# Side-chain swaps in a nanobody designed against ribosomal protein S18-alanine N-acetyltransferase

The target was ribosomal protein S18-alanine N-acetyltransferase from an Acidimicrobiia bacterium.

Target sequence: MAAPAVTVEIRPLTADDLDAVLAVEETSFVEPWSAGLFTAELAQPSRAYVAAIEDGRLCGYGGLMIVGEEATIVTLAVAPGRRQRGIASRLMVALIDQARARAVRHLTLEVRESNEAARLLYEKFGFEEAGVRKGYYRTEDAVVMWAVDIDSVDYERTVQAIRQEAT

Starting nanobody, numbered sequentially along the chain: QVQLVESGGGLVQAEGSLRLSCLVSGDIPSTYTMGWYRQAPGKQREFVARIGISGTLNYADSVRGRFTISKDNSKKTLYLQMGSLQPEDTAVYYCRLLSYGLYWGQGTQVTVSS

Predicted complex (target, then binder):
Amino acid sequence: MAAPAVTVEIRPLTADDLDAVLAVEETSFVEPWSAGLFTAELAQPSRAYVAAIEDGRLCGYGGLMIVGEEATIVTLAVAPGRRQRGIASRLMVALIDQARARAVRHLTLEVRESNEAARLLYEKFGFEEAGVRKGYYRTEDAVVMWAVDIDSVDYERTVQAIRQEAT
Amino acid sequence: QVQLVESGGGLVQAEGSLRLSCLVSGDIPSTYTMGWYRQAPGKQREFVARIGISGTLNYADSVRGRFTISKDNSKKTLYLQMGSLQPEDTAVYYCRLLSYGLYWGQGTQVTVSS
Repeated sequence: MAAPAVTVEIRPLTADDLDAVLAVEETSFVEPWSAGLFTAELAQPSRAYVAAIEDGRLCGYGGLMIVGEEATIVTLAVAPGRRQRGIASRLMVALIDQARARAVRHLTLEVRESNEAARLLYEKFGFEEAGVRKGYYRTEDAVVMWAVDIDSVDYERTVQAIRQEAT
Repeated sequence: QVQLVESGGGLVQAEGSLRLSCLVSGDIPSTYTMGWYRQAPGKQREFVARIGISGTLNYADSVRGRFTISKDNSKKTLYLQMGSLQPEDTAVYYCRLLSYGLYWGQGTQVTVSS
């Protein structure tokens, strides 16, 4: 009998996940968020955070800040060693679903100019590069990206195509 | 803040041509992209055409080959040249600018009579 397939589950991030989130933060960022900051984020009605769970362990997370019809993807992280397995795409789909469920029409984010992998991921999800913030990061510029009219039928087709690839 | 003012709309017969303009003024960001969207009564706003930050042109399938987007940076003006117009092109056309924020013009009406 073949070994059972290991699948990635996407679900809402909760306070019970914070220790695992902080472990990923410490291996992923020069200035990781504190437990206090994450706790405050999870308490905000304008926020929506999701977790990726593989083999019972948190392997990624992402978050939105929603203001009216716009939302910002404020974080997206996948644990080292778990990348290149479609987890980031699964997290993006979940964030977009959350945004659309709350009547968001436009998504935005900022990304390091050098982070080509993330920029290509966002382009796949219909984000376009729209501006550059010079010196925003200590050693490089940020690219500002937008996905406009994520509530449209055309955008839904884009997301559904990506969802089918991930399954 | 950034201001976008569309002009050039009006009534035109089917198969006719029209050129829309969008004048950009105010506190214009140092980097930005622009595009055109349209909304017919009772329908969702839909993408028409855009010029990306690197100059790449993109068109909706419904207008490809008939419409041409362009800009004149010295005049701070975005254009949409519309040819072979059909009644289905009847809509309010909106200019859009993206940078750190998202900005829309108030729109210009295009009506294509059969």

All structures and outcomes described here were predicted, and none was measured.

## Trial 1

Y32→Q + S99→A scored far below the starting design, which remained the reference. In the binder, Y32 of CDR1 had grazed target A130, and S99 of CDR3 had hydrogen-bonded through its backbone to target W146. The variant could not be placed reliably on the target. Alanine retains the same backbone groups, so these contacts did not readily explain the loss.

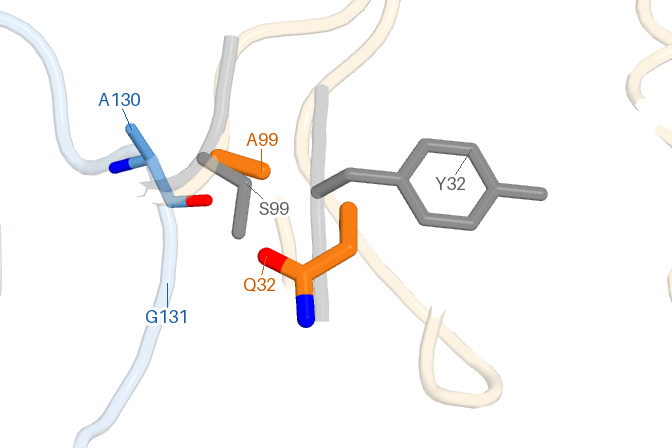
S99→A and Y32→Q are shown with old side chains in gray, new ones in orange, and target A130 and G131 in blue. Throughout, dashed lines are the polar contacts of just the one model drawn; the text goes by what most predictions agree on, which may be fewer bonds.

## Trial 2

Y32→L + Y100→Q was predicted to be strongly deleterious and was discarded. Binder Y100 had rested against target R133 and V144 and hydrogen-bonded to the V132 backbone. No dependable model of the new complex emerged, and removing either aromatic ring could have been responsible.

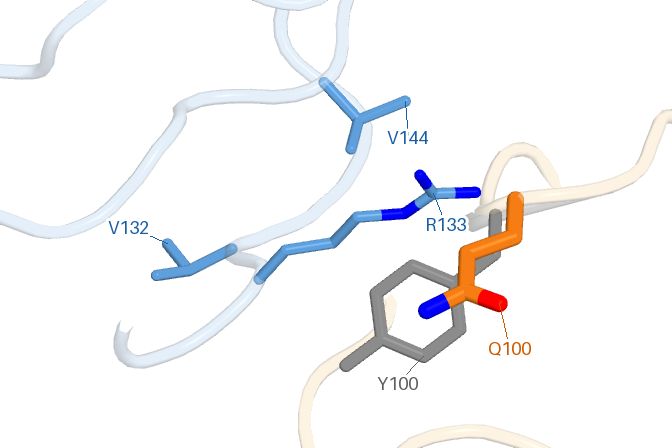
Y100→Q is shown with target V132, R133 and V144.

## Trial 3

With I53→L + L102→I, predicted affinity increased, and the variant became the reference. In CDR2, I53 had contacted only target G131, whereas L53 lay along E129, A130 and G131. In CDR3, I102 kept leucine's contacts with target H106 and W146 and added V148. Moving the branch points probably fitted these side chains more closely to the target's strands, although their contributions were not separated.

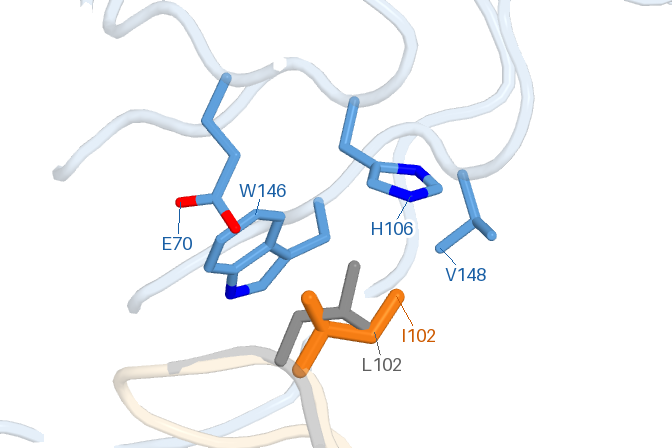
L102→I is shown with target E70, H106, W146 and V148.

## Trial 4

L53→I + Y100→D scored far below the reference and was not kept. Binder position 53 retreated to target G131 alone. D100 gave up tyrosine's contacts with target V132, R133 and V144 and merely brushed W146, perhaps because aspartate was too short to pair with R133. Packing of binder T31 against target G131, and of binder I102 against target V148, also disappeared.

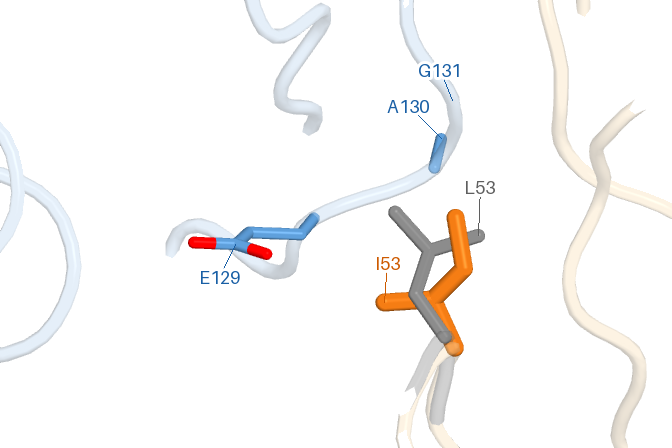
L53→I appears beside target E129, A130 and G131.

## Trial 5

Y32→V + L98→F + G101→P was predicted to be very harmful, leaving the reference unchanged. Binder L98 had sat among target E128, A130, W146 and V148, while binder Y32 and G101 made only glancing contacts. The variant's binding mode was uncertain. Phenylalanine may have crowded the site or proline distorted CDR3, and the loss of Y32 could also have mattered.

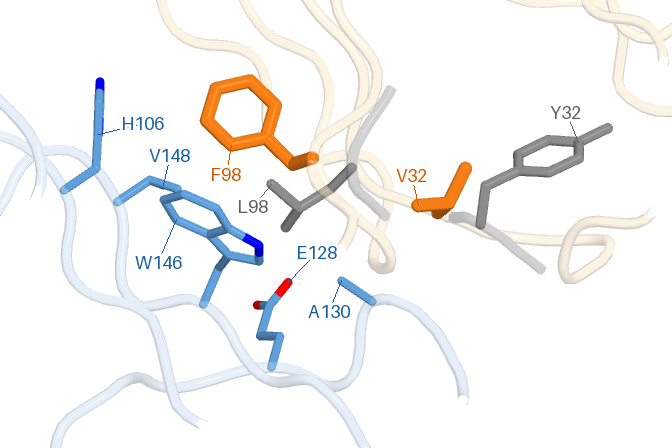
L98→F and Y32→V are drawn with target H106, E128, A130, W146 and V148.

## Trial 6

After T31→M + R50→N, predicted affinity decreased, and neither swap was retained. Binder M31 touched target V132 but lost threonine's hydrogen bond to that backbone and its packing against G131. Binder R50's salt bridge with target E128 gave way to hydrogen bonds from binder N50 and T33. These neutral contacts may have compensated only partly.

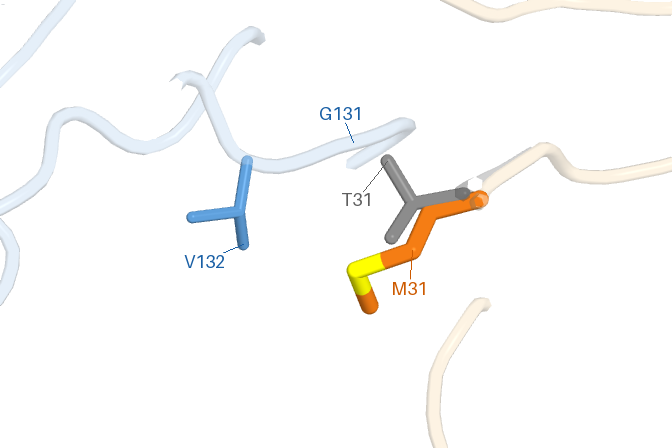
T31→M is shown next to target G131 and V132.

## Trial 7

S54→Y + Y100→E scored below the reference and was set aside. Binder Y54 hydrogen-bonded to target E113, where serine had made no lasting contact. Binder E100 formed a salt bridge with target R133 but relinquished V132 and V144.

Elsewhere, binder T33 gained hydrogen bonds to the target backbone at E129 and A130, and binder L53 reached target V132. However, framework Y37 left target V148, and framework Q44 left target S152 and V153. The losses may have outweighed the new loop contacts.

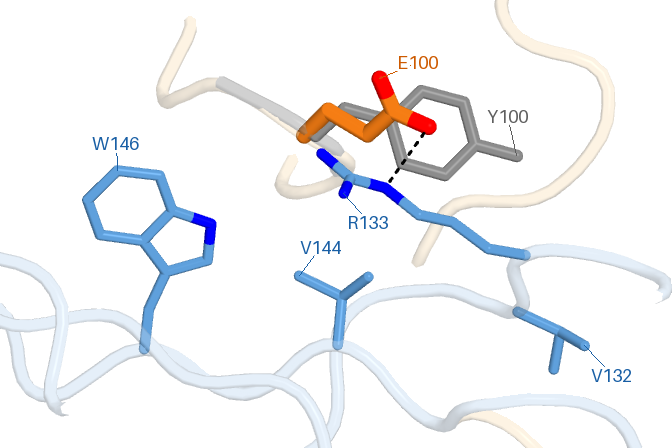
Y100→E is drawn with target V132, R133, V144 and W146.

## Trial 8

L98→R + Y100→F + I102→L was predicted to be highly deleterious, so the reference stood. No trustworthy pose was found. Arginine introduced a charge where binder L98 had met the nonpolar target residues A130, W146 and V148, and F100 lacked the hydroxyl that had presumably bonded to target V132. Either could have hurt, as could the return to leucine at binder position 102.

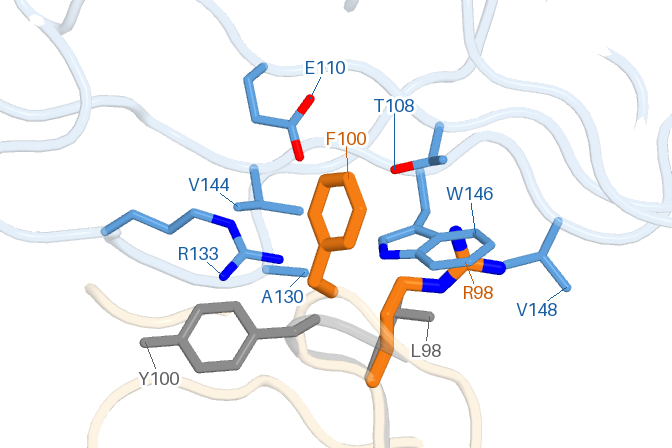
L98→R and Y100→F, overlaid on the earlier design's pose, are shown with target residues including A130, R133, V144, W146 and V148.

## Trial 9

T33→S + R96→L + Y100→E was predicted to be beneficial and became the reference. Binder T33 had packed against target A130, whereas S33 formed a backbone-to-backbone hydrogen bond with it. Binder position 96 exchanged a salt bridge with target E128 for hydrophobic contact with V148, leaving binder R50 to pair with E128. E100 again traded tyrosine's contacts at target V132 and V144 for a salt bridge with R133. Given trial 7, the value of glutamate was unclear and may have depended on its companions.

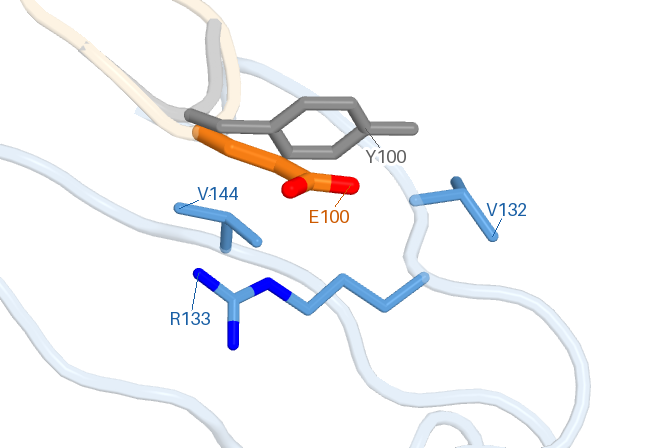
Y100→E appears with target V132, R133 and V144.

## Trial 10

With R50→I + S99→V, predicted affinity decreased sharply, and the pair was dropped. The nanobody had no well-defined position on the target. Isoleucine removed the remaining salt-bridge partner of target E128, and β-branched valine may have disturbed the CDR3 backbone where S99 had bonded to target W146.

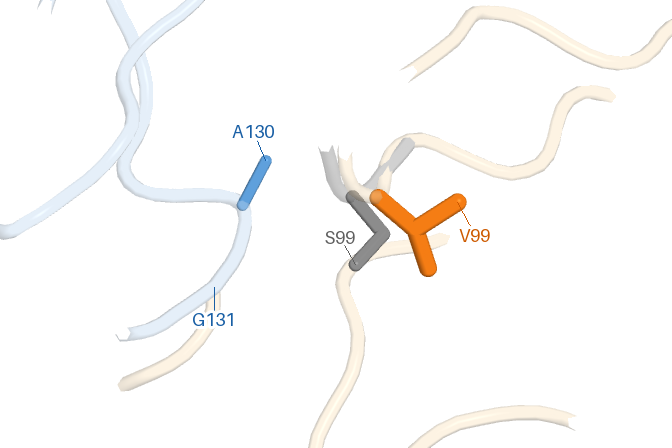
S99→V is shown with target A130 and G131.

## Trial 11

S54→Y + L57→I scored above the reference and replaced it. Binder S54 had made no persistent contact, while Y54 lightly touched target E113, R119, E129, V132 and V143. Binder T31 also gained packing against target V132. Neither residue at binder position 57 engaged the target steadily, so the tyrosine ring was the likelier contributor, although it was not tested alone and had been part of the lower-scoring pair in trial 7.

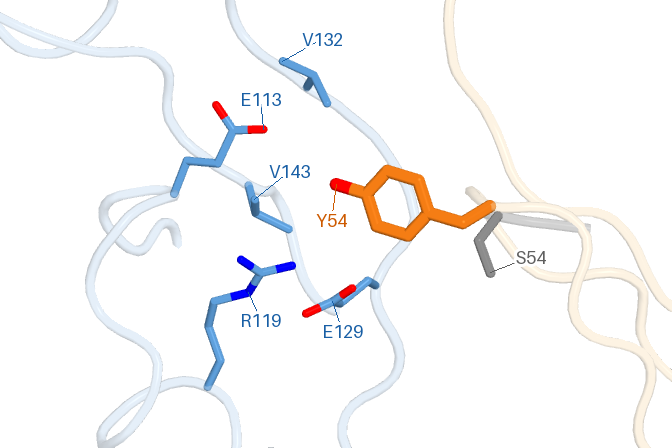
S54→Y is drawn among target E113, R119, E129, V132 and V143.

## Trial 12

L53→I + S99→G + I102→L was predicted to be very harmful and was not adopted. Binder I53 retained target E129 and A130 but lost G131, and binder S33 lost its backbone bond with target A130. G99 still bonded to target W146, and L102, like I102 in this reference, contacted target H106 and W146. Looser pairing with the target strand and a more flexible CDR3 were plausible causes.

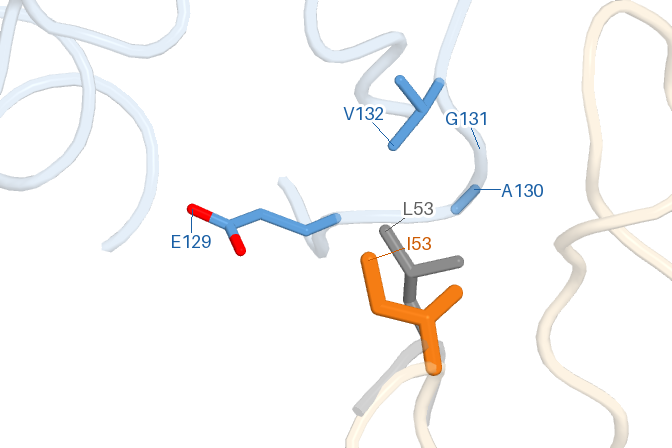
L53→I is shown along target E129, A130, G131 and V132.

## Trial 13

L96→W + G101→V scored far below the reference, which was retained. Binder W96 lay against the charged target E128 instead of V148, probably a poorer match for a large hydrophobic ring. Binder V101 skimmed target W146 just as glycine had, so any cost there may have come from backbone strain.

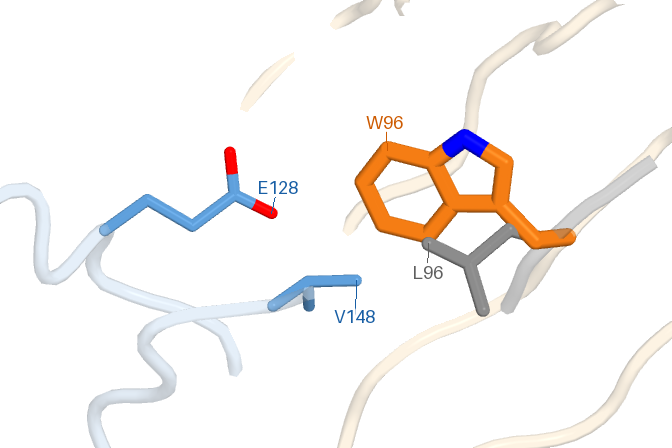
L96→W appears with target E128 and V148.

## Trial 14

Following Y54→H + S99→G + G101→R, predicted affinity decreased greatly, and all three swaps were discarded. Binder H54 replaced tyrosine's broad, light contacts with a hydrogen bond to target E129, and binder T31 lost its packing against target V132. G99 preserved the backbone bond to target W146, which R101, like glycine, only grazed. These modest changes did not fully explain so large a drop.

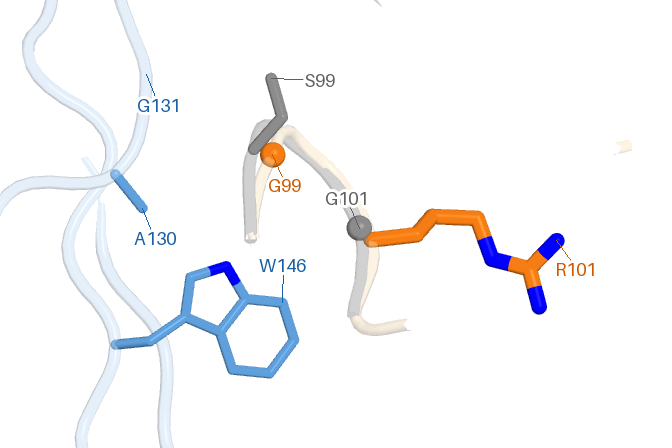
S99→G and G101→R are shown with target A130, G131 and W146.

## Trial 15

L98→F + G101→Y was predicted to be strongly deleterious, and the reference was kept. Binder F98 still met target E128, A130 and W146, but both it and binder L96 lost target V148. Y101 made no more than glycine's faint contact with target W146. Binder S33 gained a hydrogen bond to the target E129 backbone, which apparently could not offset the disrupted hydrophobic packing.

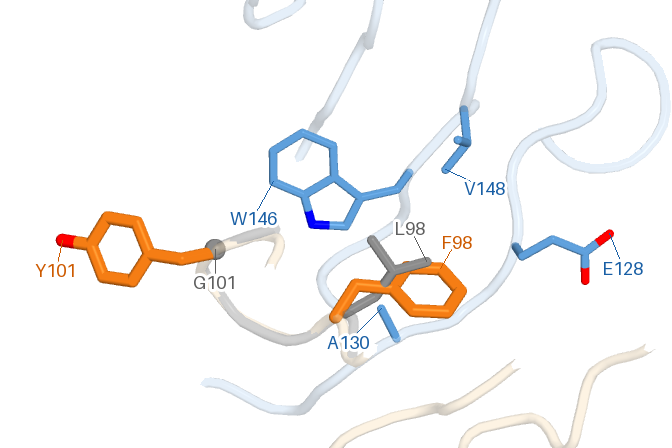
L98→F and G101→Y are drawn with target E128, A130, W146 and V148.

## Trial 16

L53→Y + L98→S scored below the reference and was not carried forward. Binder Y53 shifted from target E129–G131 to G131 and V132, while the small S98 kept only slight contact with target A130 and W146. Binder L96 lost target V148, and binder T31 no longer packed against target V132. New contacts from binder S33 to target A130 and binder Y54 to target E113 seemed insufficient to replace the leucines' packing.

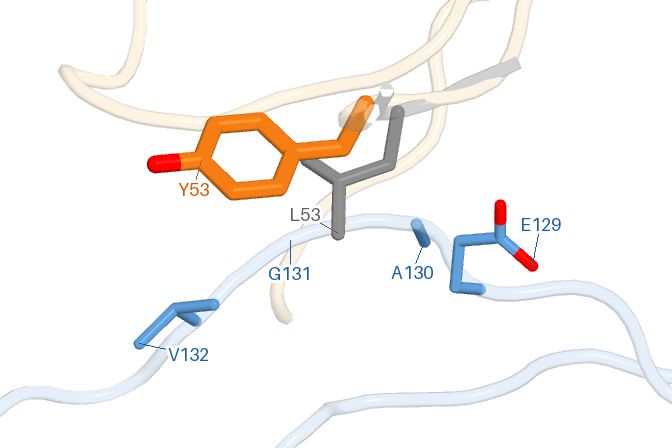
L53→Y is shown beside target E129, A130, G131 and V132.

## Final design

The best design came from trial 11 and scored far above the start, with a confidently predicted interface. It carried T33→S + I53→L + S54→Y + L57→I + R96→L + Y100→E + L102→I.

Final sequence: QVQLVESGGGLVQAEGSLRLSCLVSGDIPSTYSMGWYRQAPGKQREFVARIGLYGTINYADSVRGRFTISKDNSKKTLYLQMGSLQPEDTAVYYCLLLSEGIYWGQGTQVTVSS

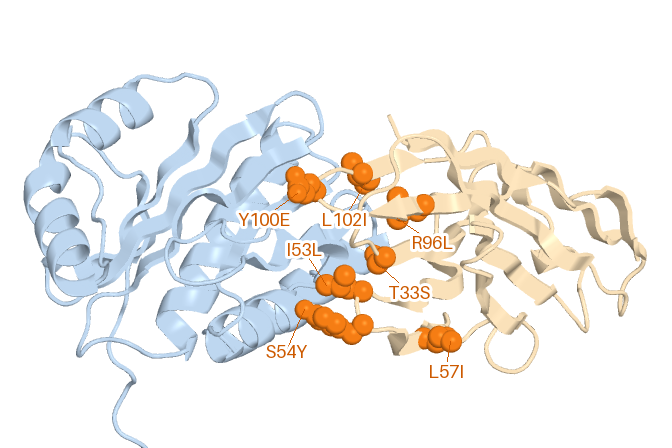
The whole final complex is shown with the target in pale blue, the binder in pale orange and side chains that differ from the start as orange spheres.

## What the predictions favored

The predictions favored medium-sized aliphatic side chains at binder positions 96, 98 and 102, covering target H106, W146 and V148 alongside framework Y37 and W104. Along the target strand from E128 to R133, they favored leucine at binder position 53 and hydrogen bonds to the target backbone from binder T31 and S33, with binder Y54 resting nearby. Complementary charges flanked this stretch: binder R50 paired with target E128, and binder E100 with target R133. Framework R45 added a salt bridge to target D149.

The predictions disfavored variants with aromatic, charged or small polar residues at binder position 98, tryptophan at 96, or a return to isoleucine at 53. Every variant that replaced binder Y32, R50, S99 or G101 also scored lower, even though Y32 and G101 hardly touched the target. Because swaps always came in groups, these preferences describe combinations, and the safest course they suggest is to keep those four residues while preserving the aliphatic packing and strand hydrogen bonds.